# Reading the mutants of a nanobody against a GntR-type protein

The target is an HTH gntR-type domain-containing protein.

Target sequence: MYIEIDETSRVPVYLQLANQMIHHIAEGNVVPYDQLPSGRAFAKSLQINMHTVNKAYHYLEEKQLILVQPKSGAIIHPDALKAATKVEREDLISRLKPIIDEAKCKQLDVADLLKLIEKGEG

Starting nanobody, numbered sequentially along the chain: QVQLVETGGGLVQAGGSLRLSCAASGRAFSDLDMAWFRQAPGTEREFVALIAADGFTLYADSVKGRFVISRDNDKNMAYLQMNSLKSEDTAIYYCGAVDSGGYGVVSRILRGGYWGQGTQVTVSS

Modelled complex:
Amino acid sequence: MYIEIDETSRVPVYLQLANQMIHHIAEGNVVPYDQLPSGRAFAKSLQINMHTVNKAYHYLEEKQLILVQPKSGAIIHPDALKAATKVEREDLISRLKPIIDEAKCKQLDVADLLKLIEKGEG
Amino acid sequence: QVQLVETGGGLVQAGGSLRLSCAASGRAFSDLDMAWFRQAPGTEREFVALIAADGFTLYADSVKGRFVISRDNDKNMAYLQMNSLKSEDTAIYYCGAVDSGGYGVVSRILRGGYWGQGTQVTVSS
Repeated sequence: MYIEIDETSRVPVYLQLANQMIHHIAEGNVVPYDQLPSGRAFAKSLQINMHTVNKAYHYLEEKQLILVQPKSGAIIHPDALKAATKVEREDLISRLKPIIDEAKCKQLDVADLLKLIEKGEG
Repeated sequence: QVQLVETGGGLVQAGGSLRLSCAASGRAFSDLDMAWFRQAPGTEREFVALIAADGFTLYADSVKGRFVISRDNDKNMAYLQMNSLKSEDTAIYYCGAVDSGGYGVVSRILRGGYWGQGTQVTVSS
């Protein structure tokens, strides 16, 4: 699973890691029951501190995209690719609305933005 | 090159047991992570259980507590002991494998692993 960290970005490193892991899950590059590195192993591989990896894993665990196991680190959650619950859908909508409203303030066509994201312009 | 051959399938009554075997040739089984998958008619191939080269095991929720995966590296064999079988366990069971030492065992097998030809398990009510 390829991860790219930009230390100069305004996005916290733990979110950069978490968002790229979400992308790999969404694209099917990793699947339910796949093992993930331990926080220590991943921190060494990415040359970041272990606390940052643990924070990313906690973020993903809260979204039920991974399941953390004491002996073997984490796995991709068995339900990671199942249809969203009503609560999950409402949460996603509420998080998108501020972004959409900002795009409207800047006179960006929201439909065009979505098309660009689907083409990998994001 | 790795060749995998499954054996031990057959017809069994609900509540019964079967043991599947997966024989590996071409490479030492100690160098492989392996998993069992199954496919029922009209469905996609689904993960059942895995056993890593270091002995770590993981089970799909649907079989946990009923199935036991094991390996015998000296004989280049992996086994799936299936207990308390149900009609929904009816499927073709496949042994899949991939080189050890990586993460993402299930996805790596699905994407480009070594596969056996499968063995039919039929659970009658």

All structures and outcomes here are computed rather than measured, so real binding may differ.

## F56Y and L58Y

Is this pair an upgrade on the starting design, our first reference? No, it is predicted to be a large downgrade. In the binder's CDR2, Phe56 rests against the target's Gln35 and Ser72, and Leu58 against its Tyr33 and Ile75. With tyrosines there, no reliable complex emerges. Added bulk or polarity may be responsible, at either position.

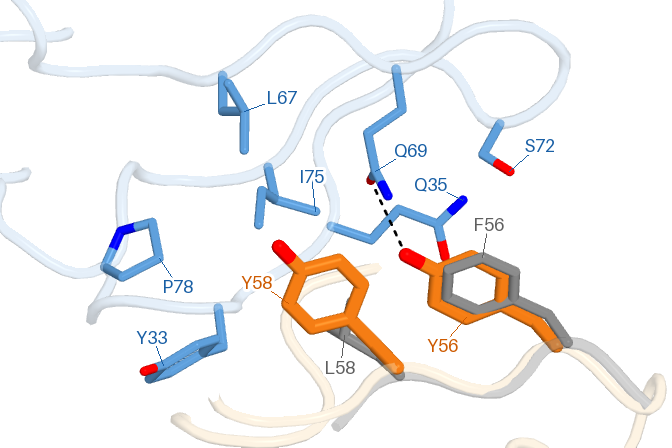
F56Y and L58Y near target Tyr33, Gln35, Ser72 and Ile75, with old side chains gray, new ones orange and target residues blue. Only one of the repeated predictions is pictured each time, with dashes for its possible hydrogen bonds; the description keeps to bonds found in a majority of the models.

## G104Y and V106K

Would these CDR3 mutations strengthen the binder's grip? No, the predicted grip is far weaker, and the binder finds no convincing position. In the reference, Gly104 and Val106 use their backbones to hydrogen-bond with the target's Gln35 and Asp34, while Val106 nestles against target Val31 and Tyr33. A ring replacing glycine, or a charge on that nonpolar patch, could each disrupt this arrangement.

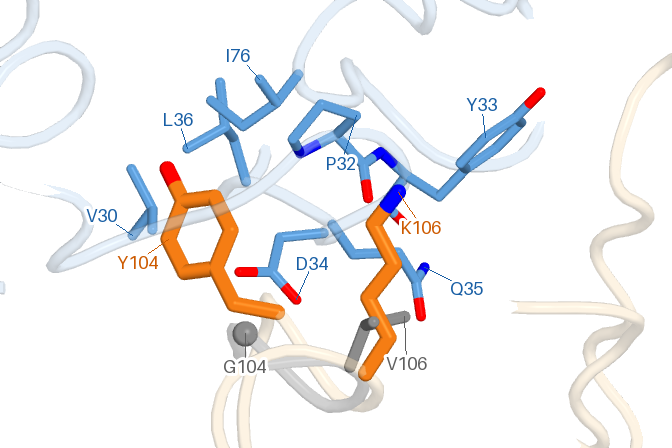
G104Y and V106K laid onto the earlier design's pose, near target Tyr33, Asp34 and Gln35.

## Y103H

What is the verdict on Y103H? It is predicted to be detrimental. Like tyrosine, histidine in this CDR3 position lies against the target's Leu36 and Pro37, and it also touches Gln35. However, the binder loses Gly104's backbone bond to Gln35 and Leu58's contact with Ile75. The smaller, more polar ring may anchor the loop less well.

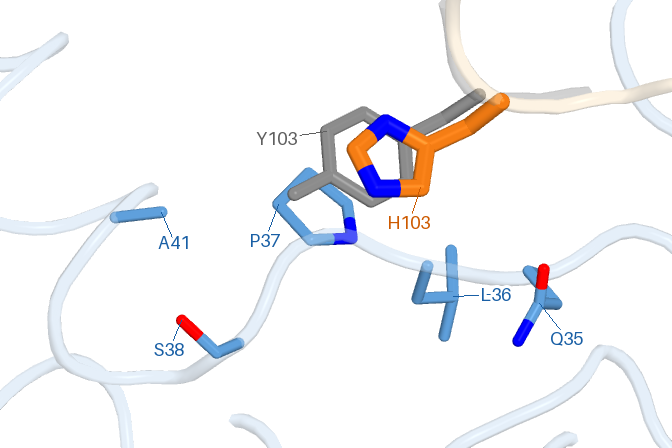
Y103H beside target Gln35, Leu36 and Pro37.

## F56R, L58F and Y103E

Do these mutations make the binder less sticky? Yes, much less in the prediction, which yields no trustworthy binding arrangement. Charges replace the rings that lay on the target's Gln35 and Ser72 and on its Leu36 and Pro37, while position 58 grows bulkier beside target Tyr33. Any of these could cause the loss.

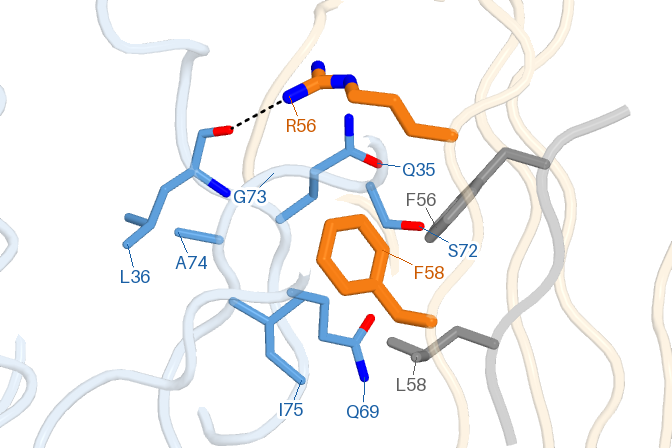
F56R and L58F near target Gln35, Ser72 and Ile75.

## F56S and L58V

Does this pair favour or disfavour binding? It is expected to favour binding, and the mutant becomes the reference. Ser56 trades phenylalanine's packing for a hydrogen bond to the target's Gln35. Val58 keeps leucine's contacts with target Tyr33 and Ile75 and adds Gln35. Smaller side chains may let CDR2 sit more comfortably, though neither mutation can claim the gain alone.

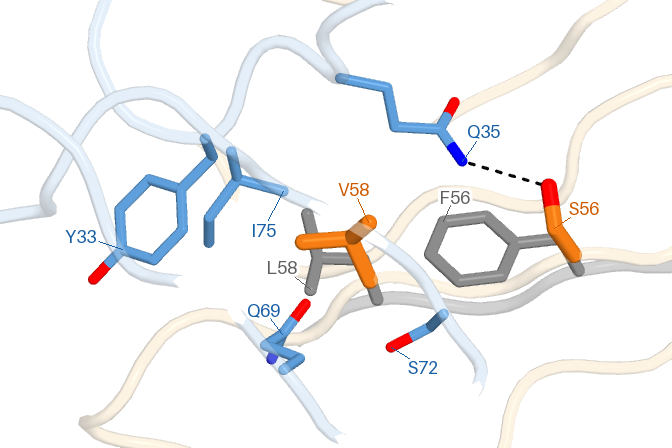
F56S and L58V facing target Tyr33, Gln35, Ser72 and Ile75.

## V106M

Is V106M an upgrade? No, it is a steep predicted downgrade, leaving the binder's placement uncertain. Methionine is nonpolar like valine, but longer and more flexible. The patch formed by the target's Val31 and Tyr33 seems to need a particular shape, and valine's branching near the backbone may also keep the loop extended for bonding to target Asp34.

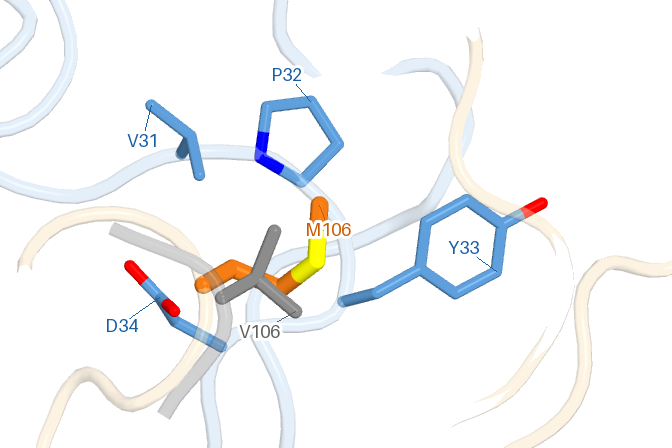
V106M next to target Val31, Tyr33 and Asp34.

## V105L

Would V105L tighten the grip? No, the modelled grip weakens. This CDR3 residue keeps its backbone hydrogen bond to the target's Asp34, but the binder's Ser56 and Val58 both lose touch with target Gln35. Leucine branches farther from the backbone than valine, which may shift how the neighbouring loops sit.

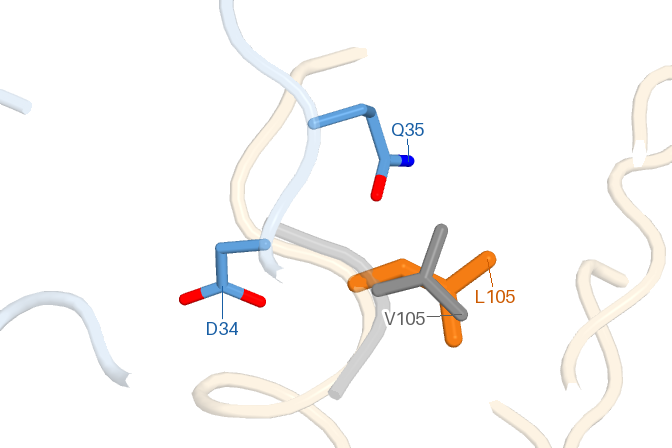
V105L alongside target Asp34 and Gln35.

## Y103W and S107G

What is the verdict on these two? Together they are predicted to be strongly detrimental. Trp103 keeps the target's Leu36 and Pro37 and extends to Met1, Val30 and Gln35. Gly107, also in CDR3, retains the backbone bond to target Asp34 but lacks serine's side-chain bond to it and its contact with Val31. The binder's Ser56 also releases Gln35. These losses may outweigh the broader ring.

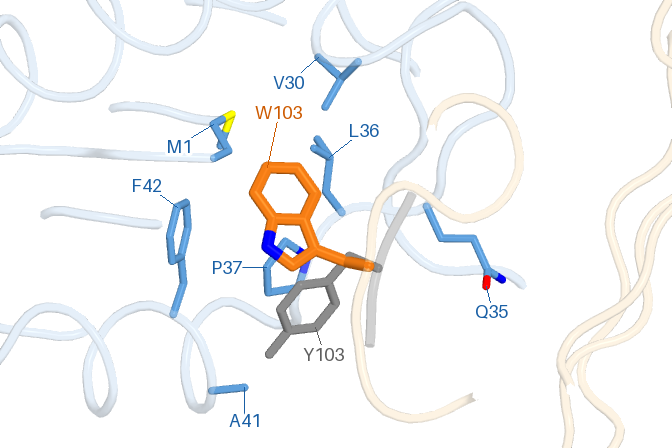
Y103W among target Met1, Val30, Gln35, Leu36 and Pro37.

## R111P

Does R111P leave the binder less sticky? Yes, it is expected to be far less sticky, with no dependable docked structure. Arg111 in CDR3 donates a hydrogen bond to the backbone of the target's Asn29. Proline cannot do this, and its rigid ring may also distort the loop.

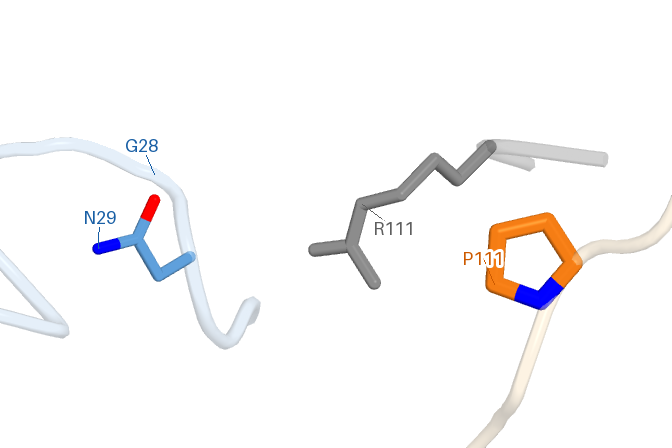
R111P laid onto the earlier design's pose, near target Gly28 and Asn29.

## L50Y and S107H

Is binding favoured by this combination? No, it is heavily disfavoured in the prediction. Leu50 in CDR2 only grazes the target's Tyr33 and Gln35, whereas Tyr50 hydrogen-bonds to Gln35's backbone. His107 reaches target Asn29 and bonds to Gly28's backbone. Yet serine's side-chain bond to Asp34 disappears, as does Val58's contact with Gln35. New hydrogen bonds apparently need not compensate for old ones.

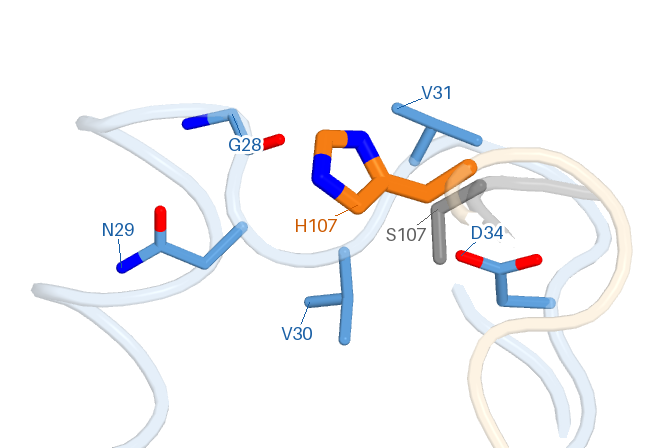
S107H near target Gly28, Asn29, Val31 and Asp34.

## S56I, Y103W and V105T

Is this trio an upgrade? Yes, it is a predicted upgrade and becomes the reference. Ile56 gives up the hydrogen bond to the target's Gln35 and touches Ser72, while Val58 also leaves Gln35. Trp103 again spreads from target Leu36 and Pro37 to Met1, Val30 and Gln35. Thr105, shaped like valine, preserves the backbone bond to Asp34, which the binder's Val106 now also leans on.

The credit cannot be divided. Still, tryptophan's presence here suggests that losing Ser107 was the problem in its earlier pairing.

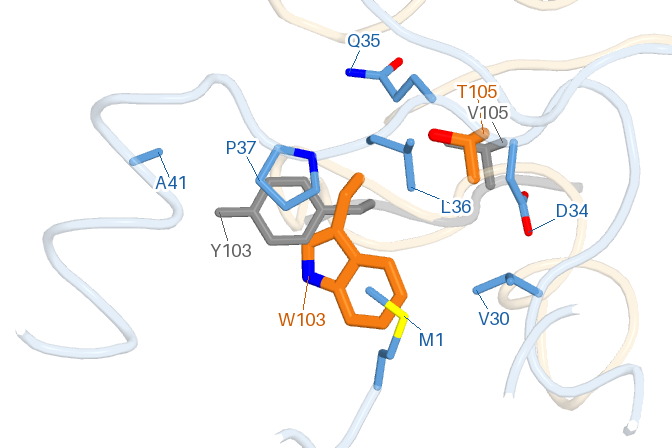
Y103W and V105T with target Met1, Val30, Asp34, Gln35, Leu36 and Pro37.

## V106I and S107T

Would these mutations strengthen the hold on the target? No, the computed hold is much weaker. Ile106 keeps valine's contacts. Thr107 still bonds to the target's Asp34 but swaps packing on Val31 for a bond to its backbone. The binder's Arg111 shifts from target Asn29 to Gly28, Trp103 gains target Phe42, and Val58 regains Gln35. The added methyl groups may nudge the loop, but the contacts do not explain so large a drop.

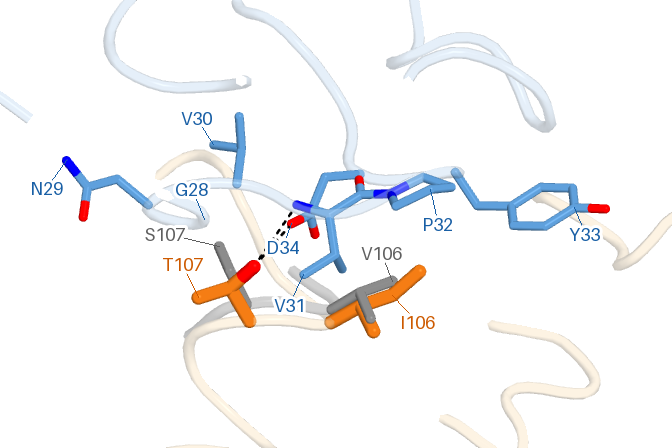
V106I and S107T beside target Val31, Tyr33 and Asp34.

## G102D and G104L

What is the verdict on replacing these CDR3 glycines? The predicted effect is detrimental. Gly102 brushes the target's Gln35, Leu36 and Pro37, whereas Asp102 makes no lasting contact. Leu104 keeps the backbone bond to Gln35 and adds packing on target Val30 and Asp34. Meanwhile, the binder's Trp103, Val106 and Ser107 lose packing on Met1, Asp34 and Val31 respectively, though Ser107 bonds to Val31's backbone. The loop may need glycine's flexibility to settle.

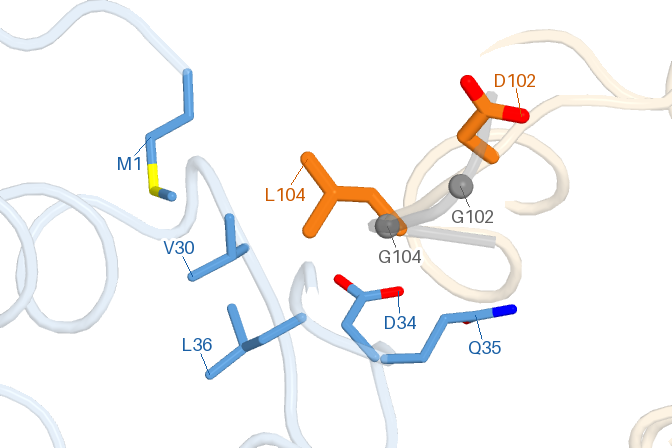
G102D and G104L near target Met1, Val30, Asp34 and Gln35.

## G102L

Is the binder less sticky with G102L alone? Yes, according to the prediction. Leucine settles against the target's Pro37, and the binder's Trp103 reaches target Phe42, so lost contacts are not the explanation. Since both replacements tried at 102 accompany a decline, glycine may permit a backbone shape that other residues resist.

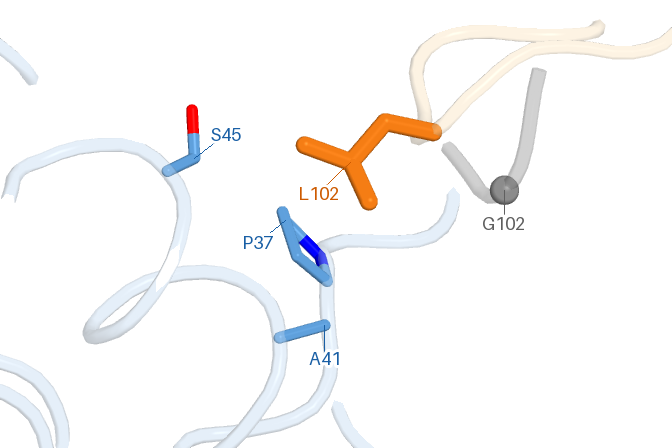
G102L close to target Pro37, Ala41 and Ser45.

## G101E

Does G101E favour or disfavour binding? It is predicted to favour binding, and this mutant becomes the reference. Neither glycine nor glutamate at this CDR3 position touches the target consistently, so contacts offer no explanation. A steadier loop or a more suitable overall charge is possible.

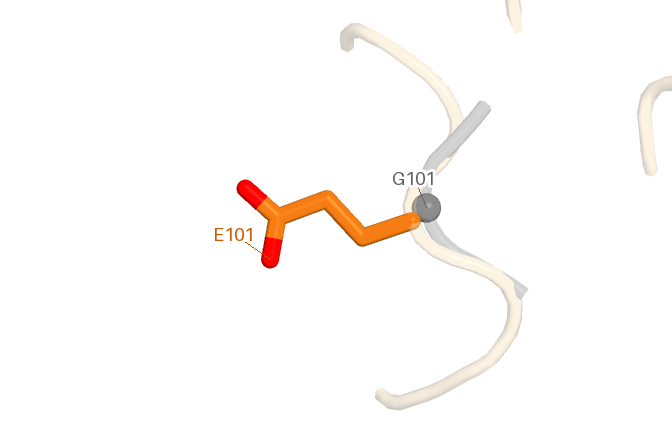
G101E, with no target residue close enough to be drawn.

## I56V and V106I

Is this pair an upgrade? No, it is predicted to be more of a sidegrade, so the reference stays. Val56 rests on the target's Ser72, which Ile56 by now only skims, and Ile106 reproduces valine's contacts. The binder's Asp61 gains packing on target Tyr33, and Ser107 bonds to Asn29's backbone. Isoleucine thus seems tolerable at 106, pointing to S107T, or the combination, as the cause of the earlier drop.

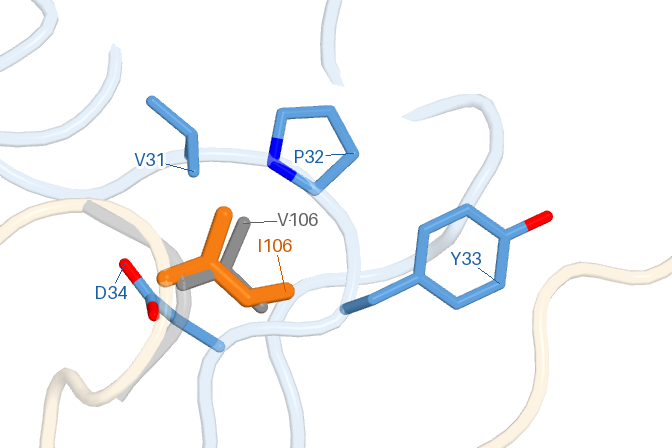
V106I against target Val31, Tyr33 and Asp34.

## The resulting design

The best design overall is the G101E mutant, which carries F56I, L58V, G101E, Y103W and V105T relative to the start. It is predicted to bind far better than the starting nanobody, with a confidently modelled interface.

Final sequence: QVQLVETGGGLVQAGGSLRLSCAASGRAFSDLDMAWFRQAPGTEREFVALIAADGITVYADSVKGRFVISRDNDKNMAYLQMNSLKSEDTAIYYCGAVDSEGWGTVSRILRGGYWGQGTQVTVSS

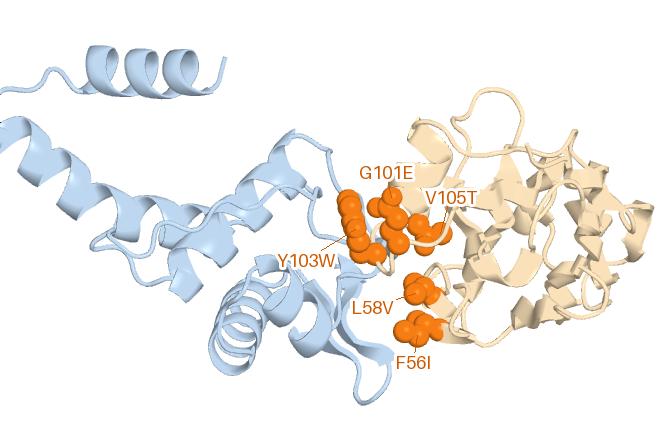
The whole final complex, with the target pale blue, the binder pale orange and side chains that differ from the start as orange spheres.

## What this target wants

The predictions favour a CDR3 whose backbone, from 104 to 107, hydrogen-bonds along the target's strand at Asp34 and Gln35. That stretch does best with glycine at 104, a small branched residue at 105, valine or perhaps isoleucine at 106, and serine at 107. In the final model, Thr105's side chain also bonds to target Gln35, and Ser107's to Asp34.

On either side, they favour a large aromatic ring at binder position 103, covering target Leu36 and Pro37, and Arg111 reaching the backbone of target Asn29. Glycine is preferred at 102, and glutamate helps at 101 without steady contact. The target's Tyr33 is held by the binder's framework residues Phe47, Ala60 and Asp61 together with Val58 and Val106. Compact, uncharged side chains appear to suit 56 and 58.

The predictions argue against histidine at 103, leucine at 105, long side chains at 106 and proline at 111. Judging only from combined mutations, they also discourage replacing Gly104 or Ser107 and putting aromatic bulk at 58. Extra contacts are a poor guide here, since several mutants gain them and still fare worse.